User: What chemical problem does this site on the BolA family transcriptional regulator from Planctomycetota bacterium pose for an antibody Fv?

Target: MENQDIAKIITDAISGASCEVTDLTGTADHWGVKVVWSGFAELPLIQQHKKVMEAVRPYMTDGTNEIHAVQISTFSEND

Starting Fv: VH: QVQLQQSGPEDVKPGASVKISCKASGYSISFFGYFWNWVKQSPGKGLEWLAHIYYDDYPNYNPSLKSRATLTVDKSSSTVYLELRSLTSEDSSVYYCAREAQPPPDEGTAYWGQGTTVTVSS VL: DIVMTQTPSSLPVSLGDQASISCRSSQSLVDIDGNTYLEWYLQKPGQSPKLLIYKASNRASGVPDRFSGSGSGTDFTLKISRVEAEDLGIYYCFQDYDTPLTFGAGTKLELK

This is the structural model for those sequences.
Amino acid sequence: MENQDIAKIITDAISGASCEVTDLTGTADHWGVKVVWSGFAELPLIQQHKKVMEAVRPYMTDGTNEIHAVQISTFSEND
Amino acid sequence: QVQLQQSGPEDVKPGASVKISCKASGYSISFFGYFWNWVKQSPGKGLEWLAHIYYDDYPNYNPSLKSRATLTVDKSSSTVYLELRSLTSEDSSVYYCAREAQPPPDEGTAYWGQGTTVTVSS
Amino acid sequence: DIVMTQTPSSLPVSLGDQASISCRSSQSLVDIDGNTYLEWYLQKPGQSPKLLIYKASNRASGVPDRFSGSGSGTDFTLKISRVEAEDLGIYYCFQDYDTPLTFGAGTKLELK
Repeated sequence: MENQDIAKIITDAISGASCEVTDLTGTADHWGVKVVWSGFAELPLIQQHKKVMEAVRPYMTDGTNEIHAVQISTFSEND
Repeated sequence: QVQLQQSGPEDVKPGASVKISCKASGYSISFFGYFWNWVKQSPGKGLEWLAHIYYDDYPNYNPSLKSRATLTVDKSSSTVYLELRSLTSEDSSVYYCAREAQPPPDEGTAYWGQGTTVTVSS
Repeated sequence: DIVMTQTPSSLPVSLGDQASISCRSSQSLVDIDGNTYLEWYLQKPGQSPKLLIYKASNRASGVPDRFSGSGSGTDFTLKISRVEAEDLGIYYCFQDYDTPLTFGAGTKLELK
């Protein structure tokens, strides 16, 4: 998978979100994701992270195993 | 169906620590990407959520634990651990582990361990 | 913290009765997508809790259709249309919307 693939998975699942993706280890299986979505302002942090994790879960170890780890950061507005 | 297998009962003295294990066993349980919860039940009291850990990162603890607890995960054995420190008689309870219910296709299924009895006697 | 207020604390019934158990949260449990993070559990003597209802109104796998959940935002109800002996025990509502996650105090469904 590439950065744009990860970003598309997340933005397809969370309509109106933007996503910055970082390859944390250079191995294309440990990703940092920064997700910005105005709807997060109405959610507790636990539900913000859950929403992102639910989008990627089909691609993790028990799914396609293309994603081994995801470090999630969520924001309701751009920096 | 999927079973969560907890470690056996503990009889300890006040001030001691315990470490309770919860091993996911059975076919097809997804371990990663879910909250693994610990729940306490004291005699004459109801259920109290203690803590959970999301995947292998980001534990959250009930403030009632006053920083006396640590959750850890051993991914290779699909085991979650709860360590409780500085035990008092108020910690004498049954401790359950539970994996949160799934979104589809497993939606509507939650998994609970059999419980671990901890007895703190002075 | 989200407080879950559950009533009654004890509900004496005869087999075949209707039963209704109330749970109220101190905050809305509904997210922006309309999901409601309210669950109902039954704990029978000597057993672990078992999930009955998730997302306020959906029956868990294997739960009889005499159990139904309803409610909105902050006010929730569990109904049992015809109580059977296997339904006796302690019922808990539970929110998994925000930490710390919290249970109601429980309702004991017991024979008169």

Reply: Its helical face mixes hydrophobic residues (Leu45, Ile46, Met53) with charged ones (Lys50, Lys51, Glu54, Arg57). A binder must cover the former without burying the latter unpaired. Every structure and binding effect here is inferred by computation, not observed. Numbering runs sequentially along each chain.

User: What do heavy Y34F and light Y97M do?

Reply: The predicted effect is strongly negative. Heavy Phe34 still touches target Arg57. Light Met97 keeps a backbone hydrogen bond to target Gln47, but loses tyrosine's packing on Pro44 and Gln47 and its bond to the Glu42 backbone. The missing ring is the likelier cause.

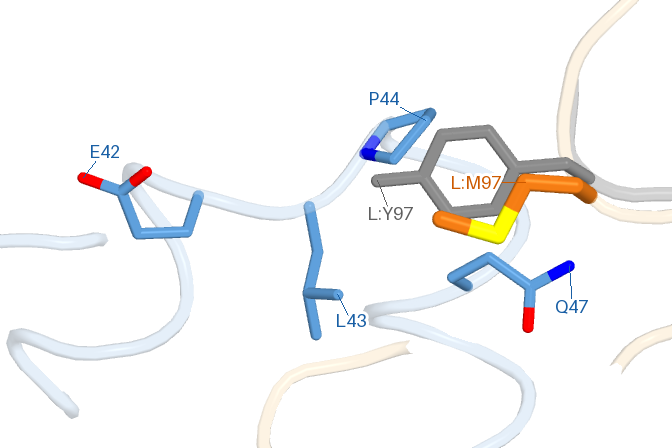
Light Y97M near target Glu42, Leu43, Pro44 and Gln47, with the old side chain gray, the new orange and target residues blue. Throughout, dashed lines are the polar contacts of just the one model drawn; the text counts only contacts that most of the models share.

User: And heavy F31Y with heavy Q102W?

Reply: Predicted affinity is higher, so this becomes the parent sequence. In CDR-H3, Gln102 only grazes target Arg57, whereas Trp102 lies against Lys50 and Glu54 and hydrogen-bonds to all three. A broad ring suits their long aliphatic stems. Heavy position 31 loses its backbone bond to target Asp62, so tryptophan probably drives the gain.

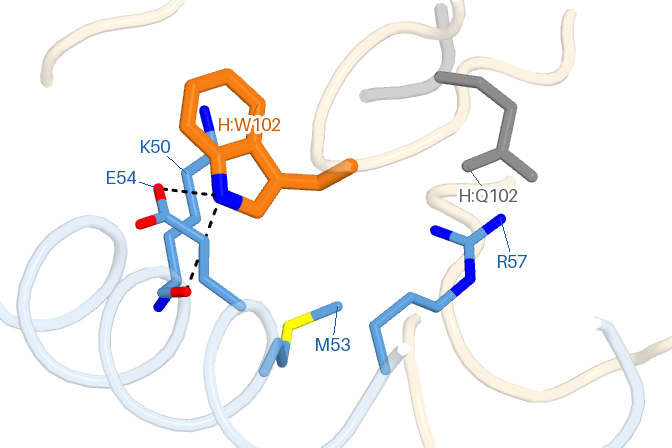
Heavy Q102W beside target Lys50, Met53, Glu54 and Arg57.

User: What about heavy G33R and F35Y?

Reply: Predicted affinity is much lower. Unlike glycine, heavy Arg33 reaches target Met60 and Ala69, while Tyr35 keeps Ile46 and Lys50 but loses Met53. The pose shifts and heavy Tyr54 and Tyr55 lose contacts, perhaps because of the added bulk.

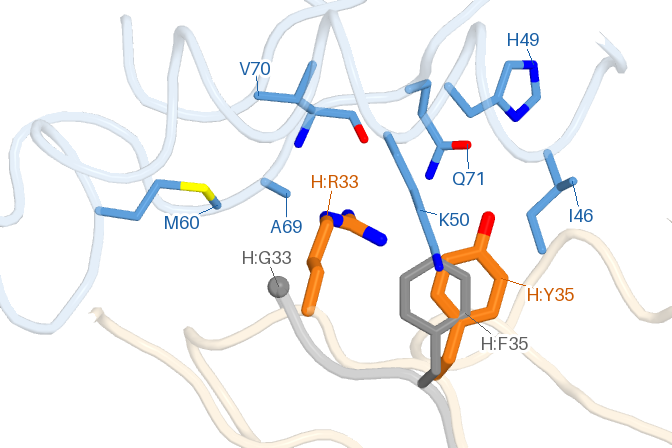
Heavy G33R and F35Y with target Ile46, His49, Lys50, Met60, Ala69, Val70 and Gln71.

User: How do light Y97F and D98E fare?

Reply: Their predicted effect is negative. Both CDR-L3 residues still rest on target Pro44, and Phe97 retains its Gln47 contacts, so the contacts leave the decline unexplained.

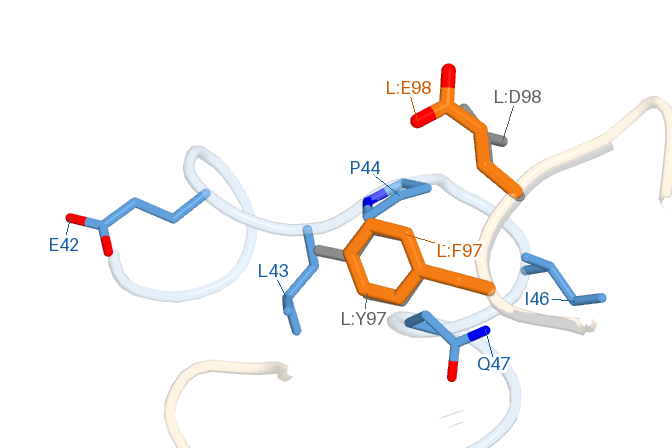
Light Y97F and D98E near target Pro44, Ile46 and Gln47.

User: Suppose we take heavy Y55R and light Y97R.

Reply: Predicted affinity is far lower, with no reliable binding arrangement. In the parent sequence, heavy Tyr55 covers target Ile72 and bonds to its backbone, while light Tyr97 covers Pro44. Flexible, charged side chains probably suit these nonpolar spots poorly.

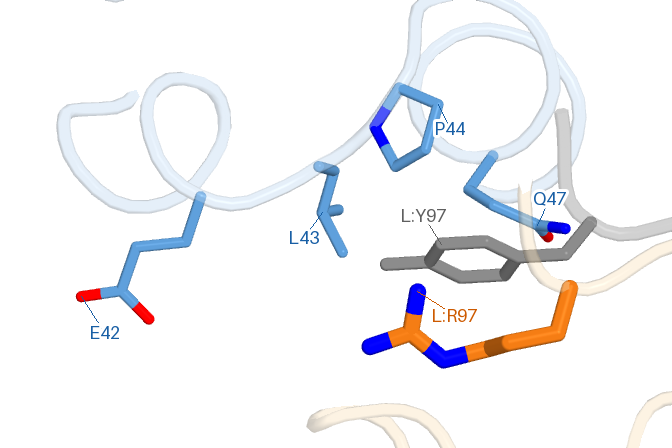
Light Y97R with target Glu42, Leu43, Pro44 and Gln47.

User: What happens with heavy G33Q and light Y37H?

Reply: The predicted effect is positive, and both join the parent sequence. Where glycine scarcely meets the target, heavy Gln33 packs against Met60 and Thr61, hydrogen-bonds to Thr61 and makes a backbone bond to Arg57. Light His37 stays against target Gln47 but moves its hydrogen bond from there to Lys50. Either polar pairing could account for the gain.

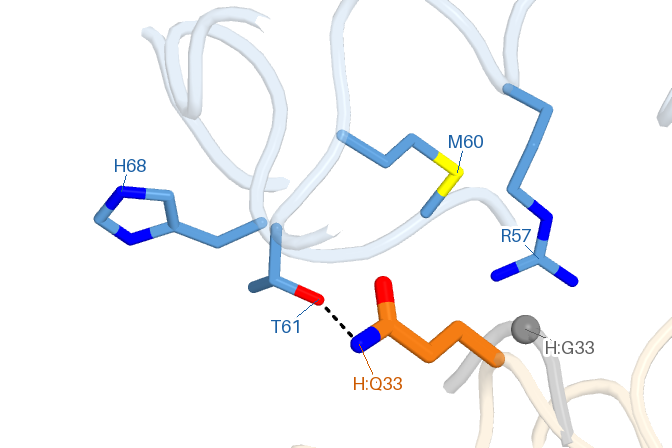
Heavy G33Q among target Arg57, Met60, Thr61 and His68.

User: And heavy E107D with light D33F?

Reply: Predicted affinity is essentially unchanged, so neither is kept. Heavy 107 has no lasting target contact either way. Light Phe33 gives up a salt bridge to target Lys51, but escapes Glu54's like charge and packs against Trp37, Leu43 and Lys51. These changes may cancel.

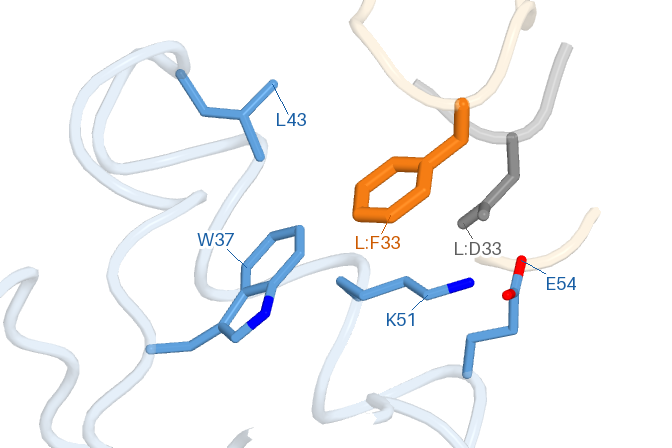
Light D33F near target Trp37, Leu43, Lys51 and Glu54.

User: What comes of heavy W102N and light D96F?

Reply: A strongly negative predicted effect. Heavy Asn102 keeps none of tryptophan's contacts, and light Phe96 cannot replace aspartate's salt bridge to target Lys50. Heavy Glu100 pairs with that lysine instead, apparently without making up the loss.

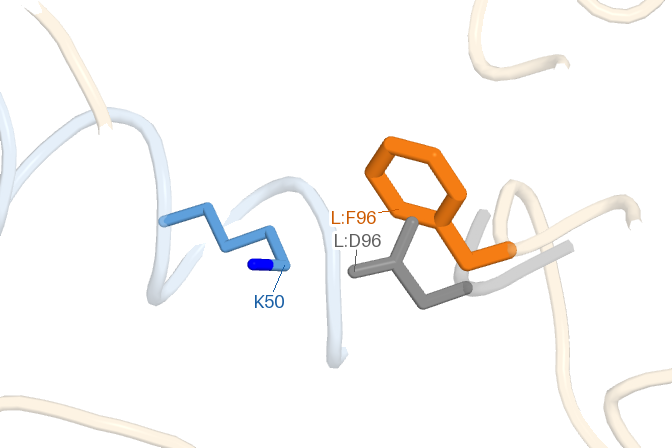
Light D96F beside target Lys50.

User: How about heavy I29K and Y58F?

Reply: Predicted affinity is lower. Heavy Lys29 newly touches target Thr61, and Phe58 adds Ile46 to tyrosine's Leu45 and His49 contacts. However, the pose shifts, pulling heavy Tyr54 off target His49 and heavy Trp102 off Lys50, which may outweigh the additions.

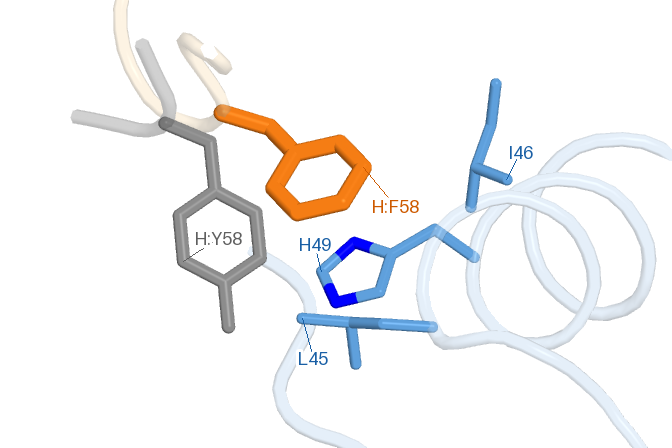
Heavy Y58F with target Leu45, Ile46 and His49.

User: What if heavy F35Y comes with heavy Y54L?

Reply: The predicted effect is neutral, and the parent sequence stands. Heavy Tyr35 covers target Ile46 and Lys50 as phenylalanine does. Heavy Leu54 exchanges tyrosine's packing and hydrogen bond at target His49 for hydrophobic contact with Met53. This tolerance of Tyr35 suggests Arg33 is the culprit in the earlier round.

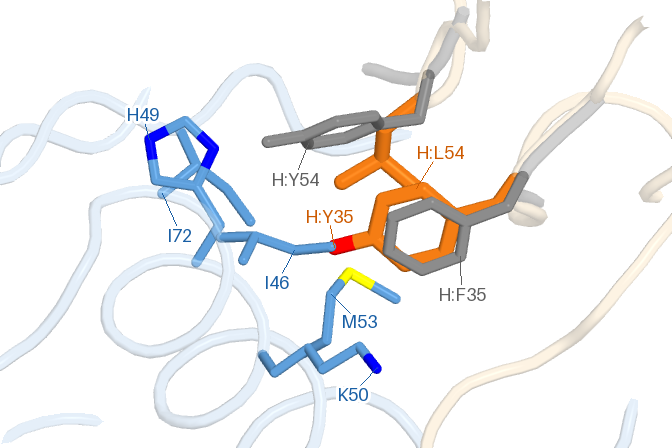
Heavy F35Y and Y54L near target Ile46, His49, Lys50, Met53 and Ile72.

User: And heavy A101F with light L101R?

Reply: Predicted affinity is sharply lower. Heavy Phe101 loses alanine's faint contact with target Arg57. Light Arg101 meets target Ile46 more fully than leucine, but brings positive charge near Lys50, so repulsion plausibly contributes.

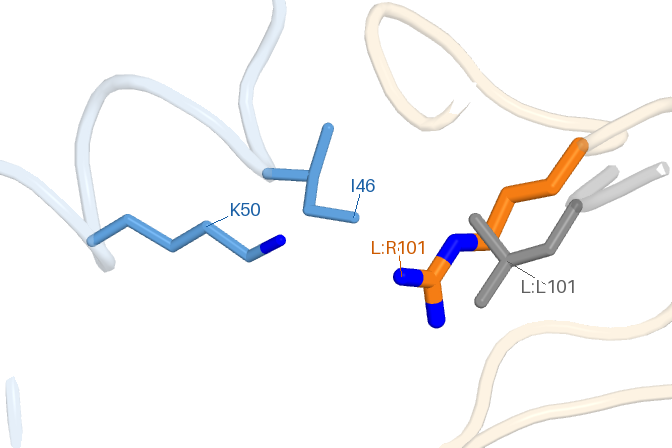
Light L101R beside target Ile46 and Lys50.

User: What do heavy Q33L and light Y97F give?

Reply: Little change in predicted affinity, so neither carries forward. Heavy Leu33 trades target Thr61 for Met53, keeping Met60 and the backbone bond to Arg57. Light Phe97 again preserves tyrosine's contacts, suggesting that the hydroxyl is dispensable and that D98E explains the earlier decline.

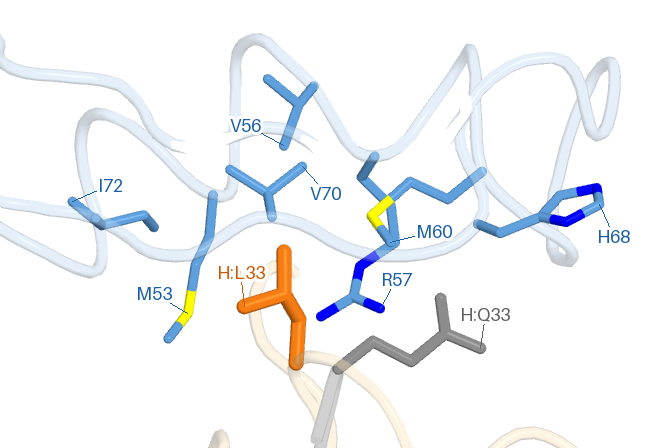
Heavy Q33L among target Met53, Arg57, Met60 and Ile72.

User: How about light D31Y and Y97V?

Reply: The predicted effect is heavily negative, and the complex cannot be placed with confidence. D31Y removes a like charge near target Glu54, but valine is probably too short to cover Pro44 and Gln47 as light Tyr97 does. Tyr31's bulk may also contribute.

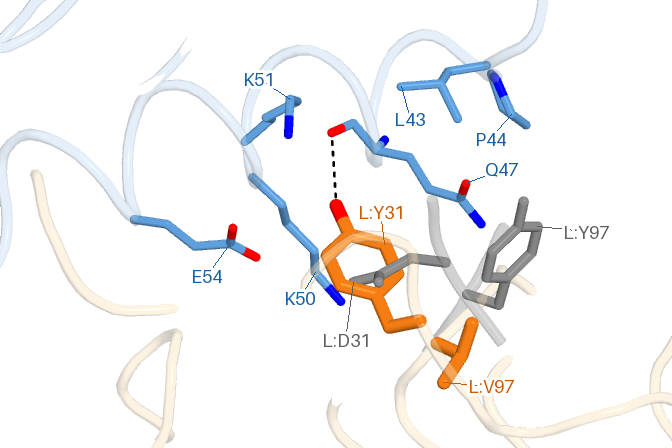
Light D31Y and Y97V with target Pro44, Gln47, Lys50, Lys51 and Glu54.

User: And heavy Y58S with light N35S?

Reply: Predicted affinity comes out lower. Heavy Ser58 leaves target Leu45 and His49, and light Ser35 loses a marginal contact with Glu54. Heavy Trp102 also sheds hydrogen bonds. Uncovering hydrophobic Leu45 is a plausible cost.

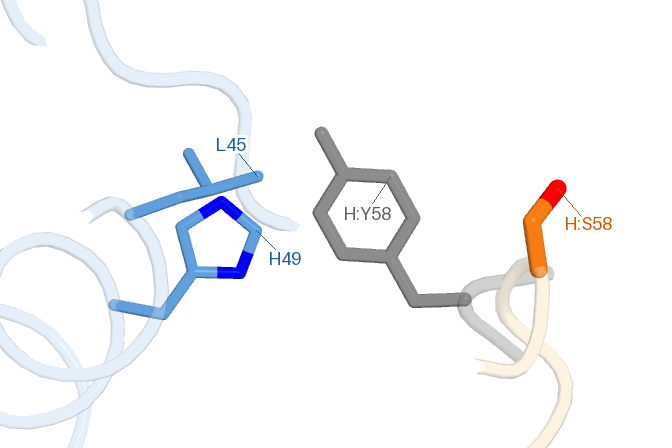
Heavy Y58S near target Leu45 and His49.

User: What about heavy Y55F and light Y97L?

Reply: Predicted affinity is much lower, with no dependable pose. Heavy Phe55 retains a ring that could cover target Ile72, whereas light Leu97 removes the one over Pro44 and Gln47. Leucine is the stronger suspect, since every nonaromatic replacement there accompanies a large predicted loss, though always alongside another mutation.

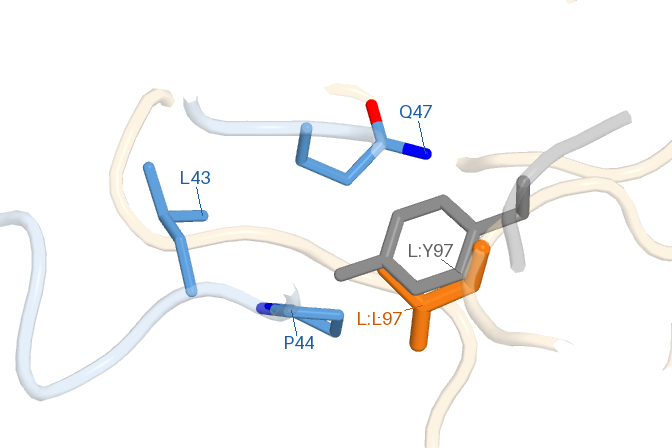
Light Y97L with target Leu43, Pro44 and Gln47.

User: Which design is best overall?

Reply: The one carrying heavy F31Y, G33Q and Q102W with light Y37H. Its predicted affinity is far higher than the starting design's, and its modelled interface is confident.

Final Fv: VH: QVQLQQSGPEDVKPGASVKISCKASGYSISYFQYFWNWVKQSPGKGLEWLAHIYYDDYPNYNPSLKSRATLTVDKSSSTVYLELRSLTSEDSSVYYCAREAWPPPDEGTAYWGQGTTVTVSS VL: DIVMTQTPSSLPVSLGDQASISCRSSQSLVDIDGNTHLEWYLQKPGQSPKLLIYKASNRASGVPDRFSGSGSGTDFTLKISRVEAEDLGIYYCFQDYDTPLTFGAGTKLELK

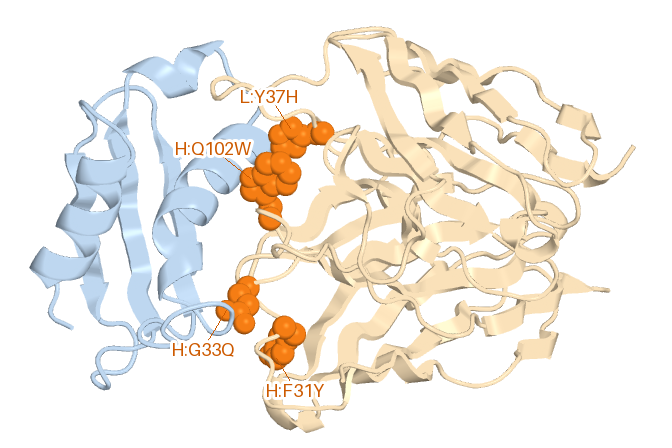
The final complex, with the target pale blue, the binder pale orange and side chains that differ from the start as orange spheres.

User: So what does this target want from a binder?

Reply: The predictions favor aromatic cover with polar partners nearby: tryptophan at heavy 102 across target Lys50 and Glu54, a ring at light 97 over Pro44 and Gln47, and tyrosines at heavy 55 and 58 against Ile72 and Leu45. Target Lys50 pairs with light Asp96 and His37. Heavy 33 accepts glutamine or leucine beside target Met60, and heavy 35 accepts phenylalanine or tyrosine over Ile46.

They disfavor nonaromatic residues at light 97, small polar ones at heavy 58 or 102, arginine at heavy 33, and positive charge near target Lys50. Because every round pairs mutations, these individual preferences remain inferences.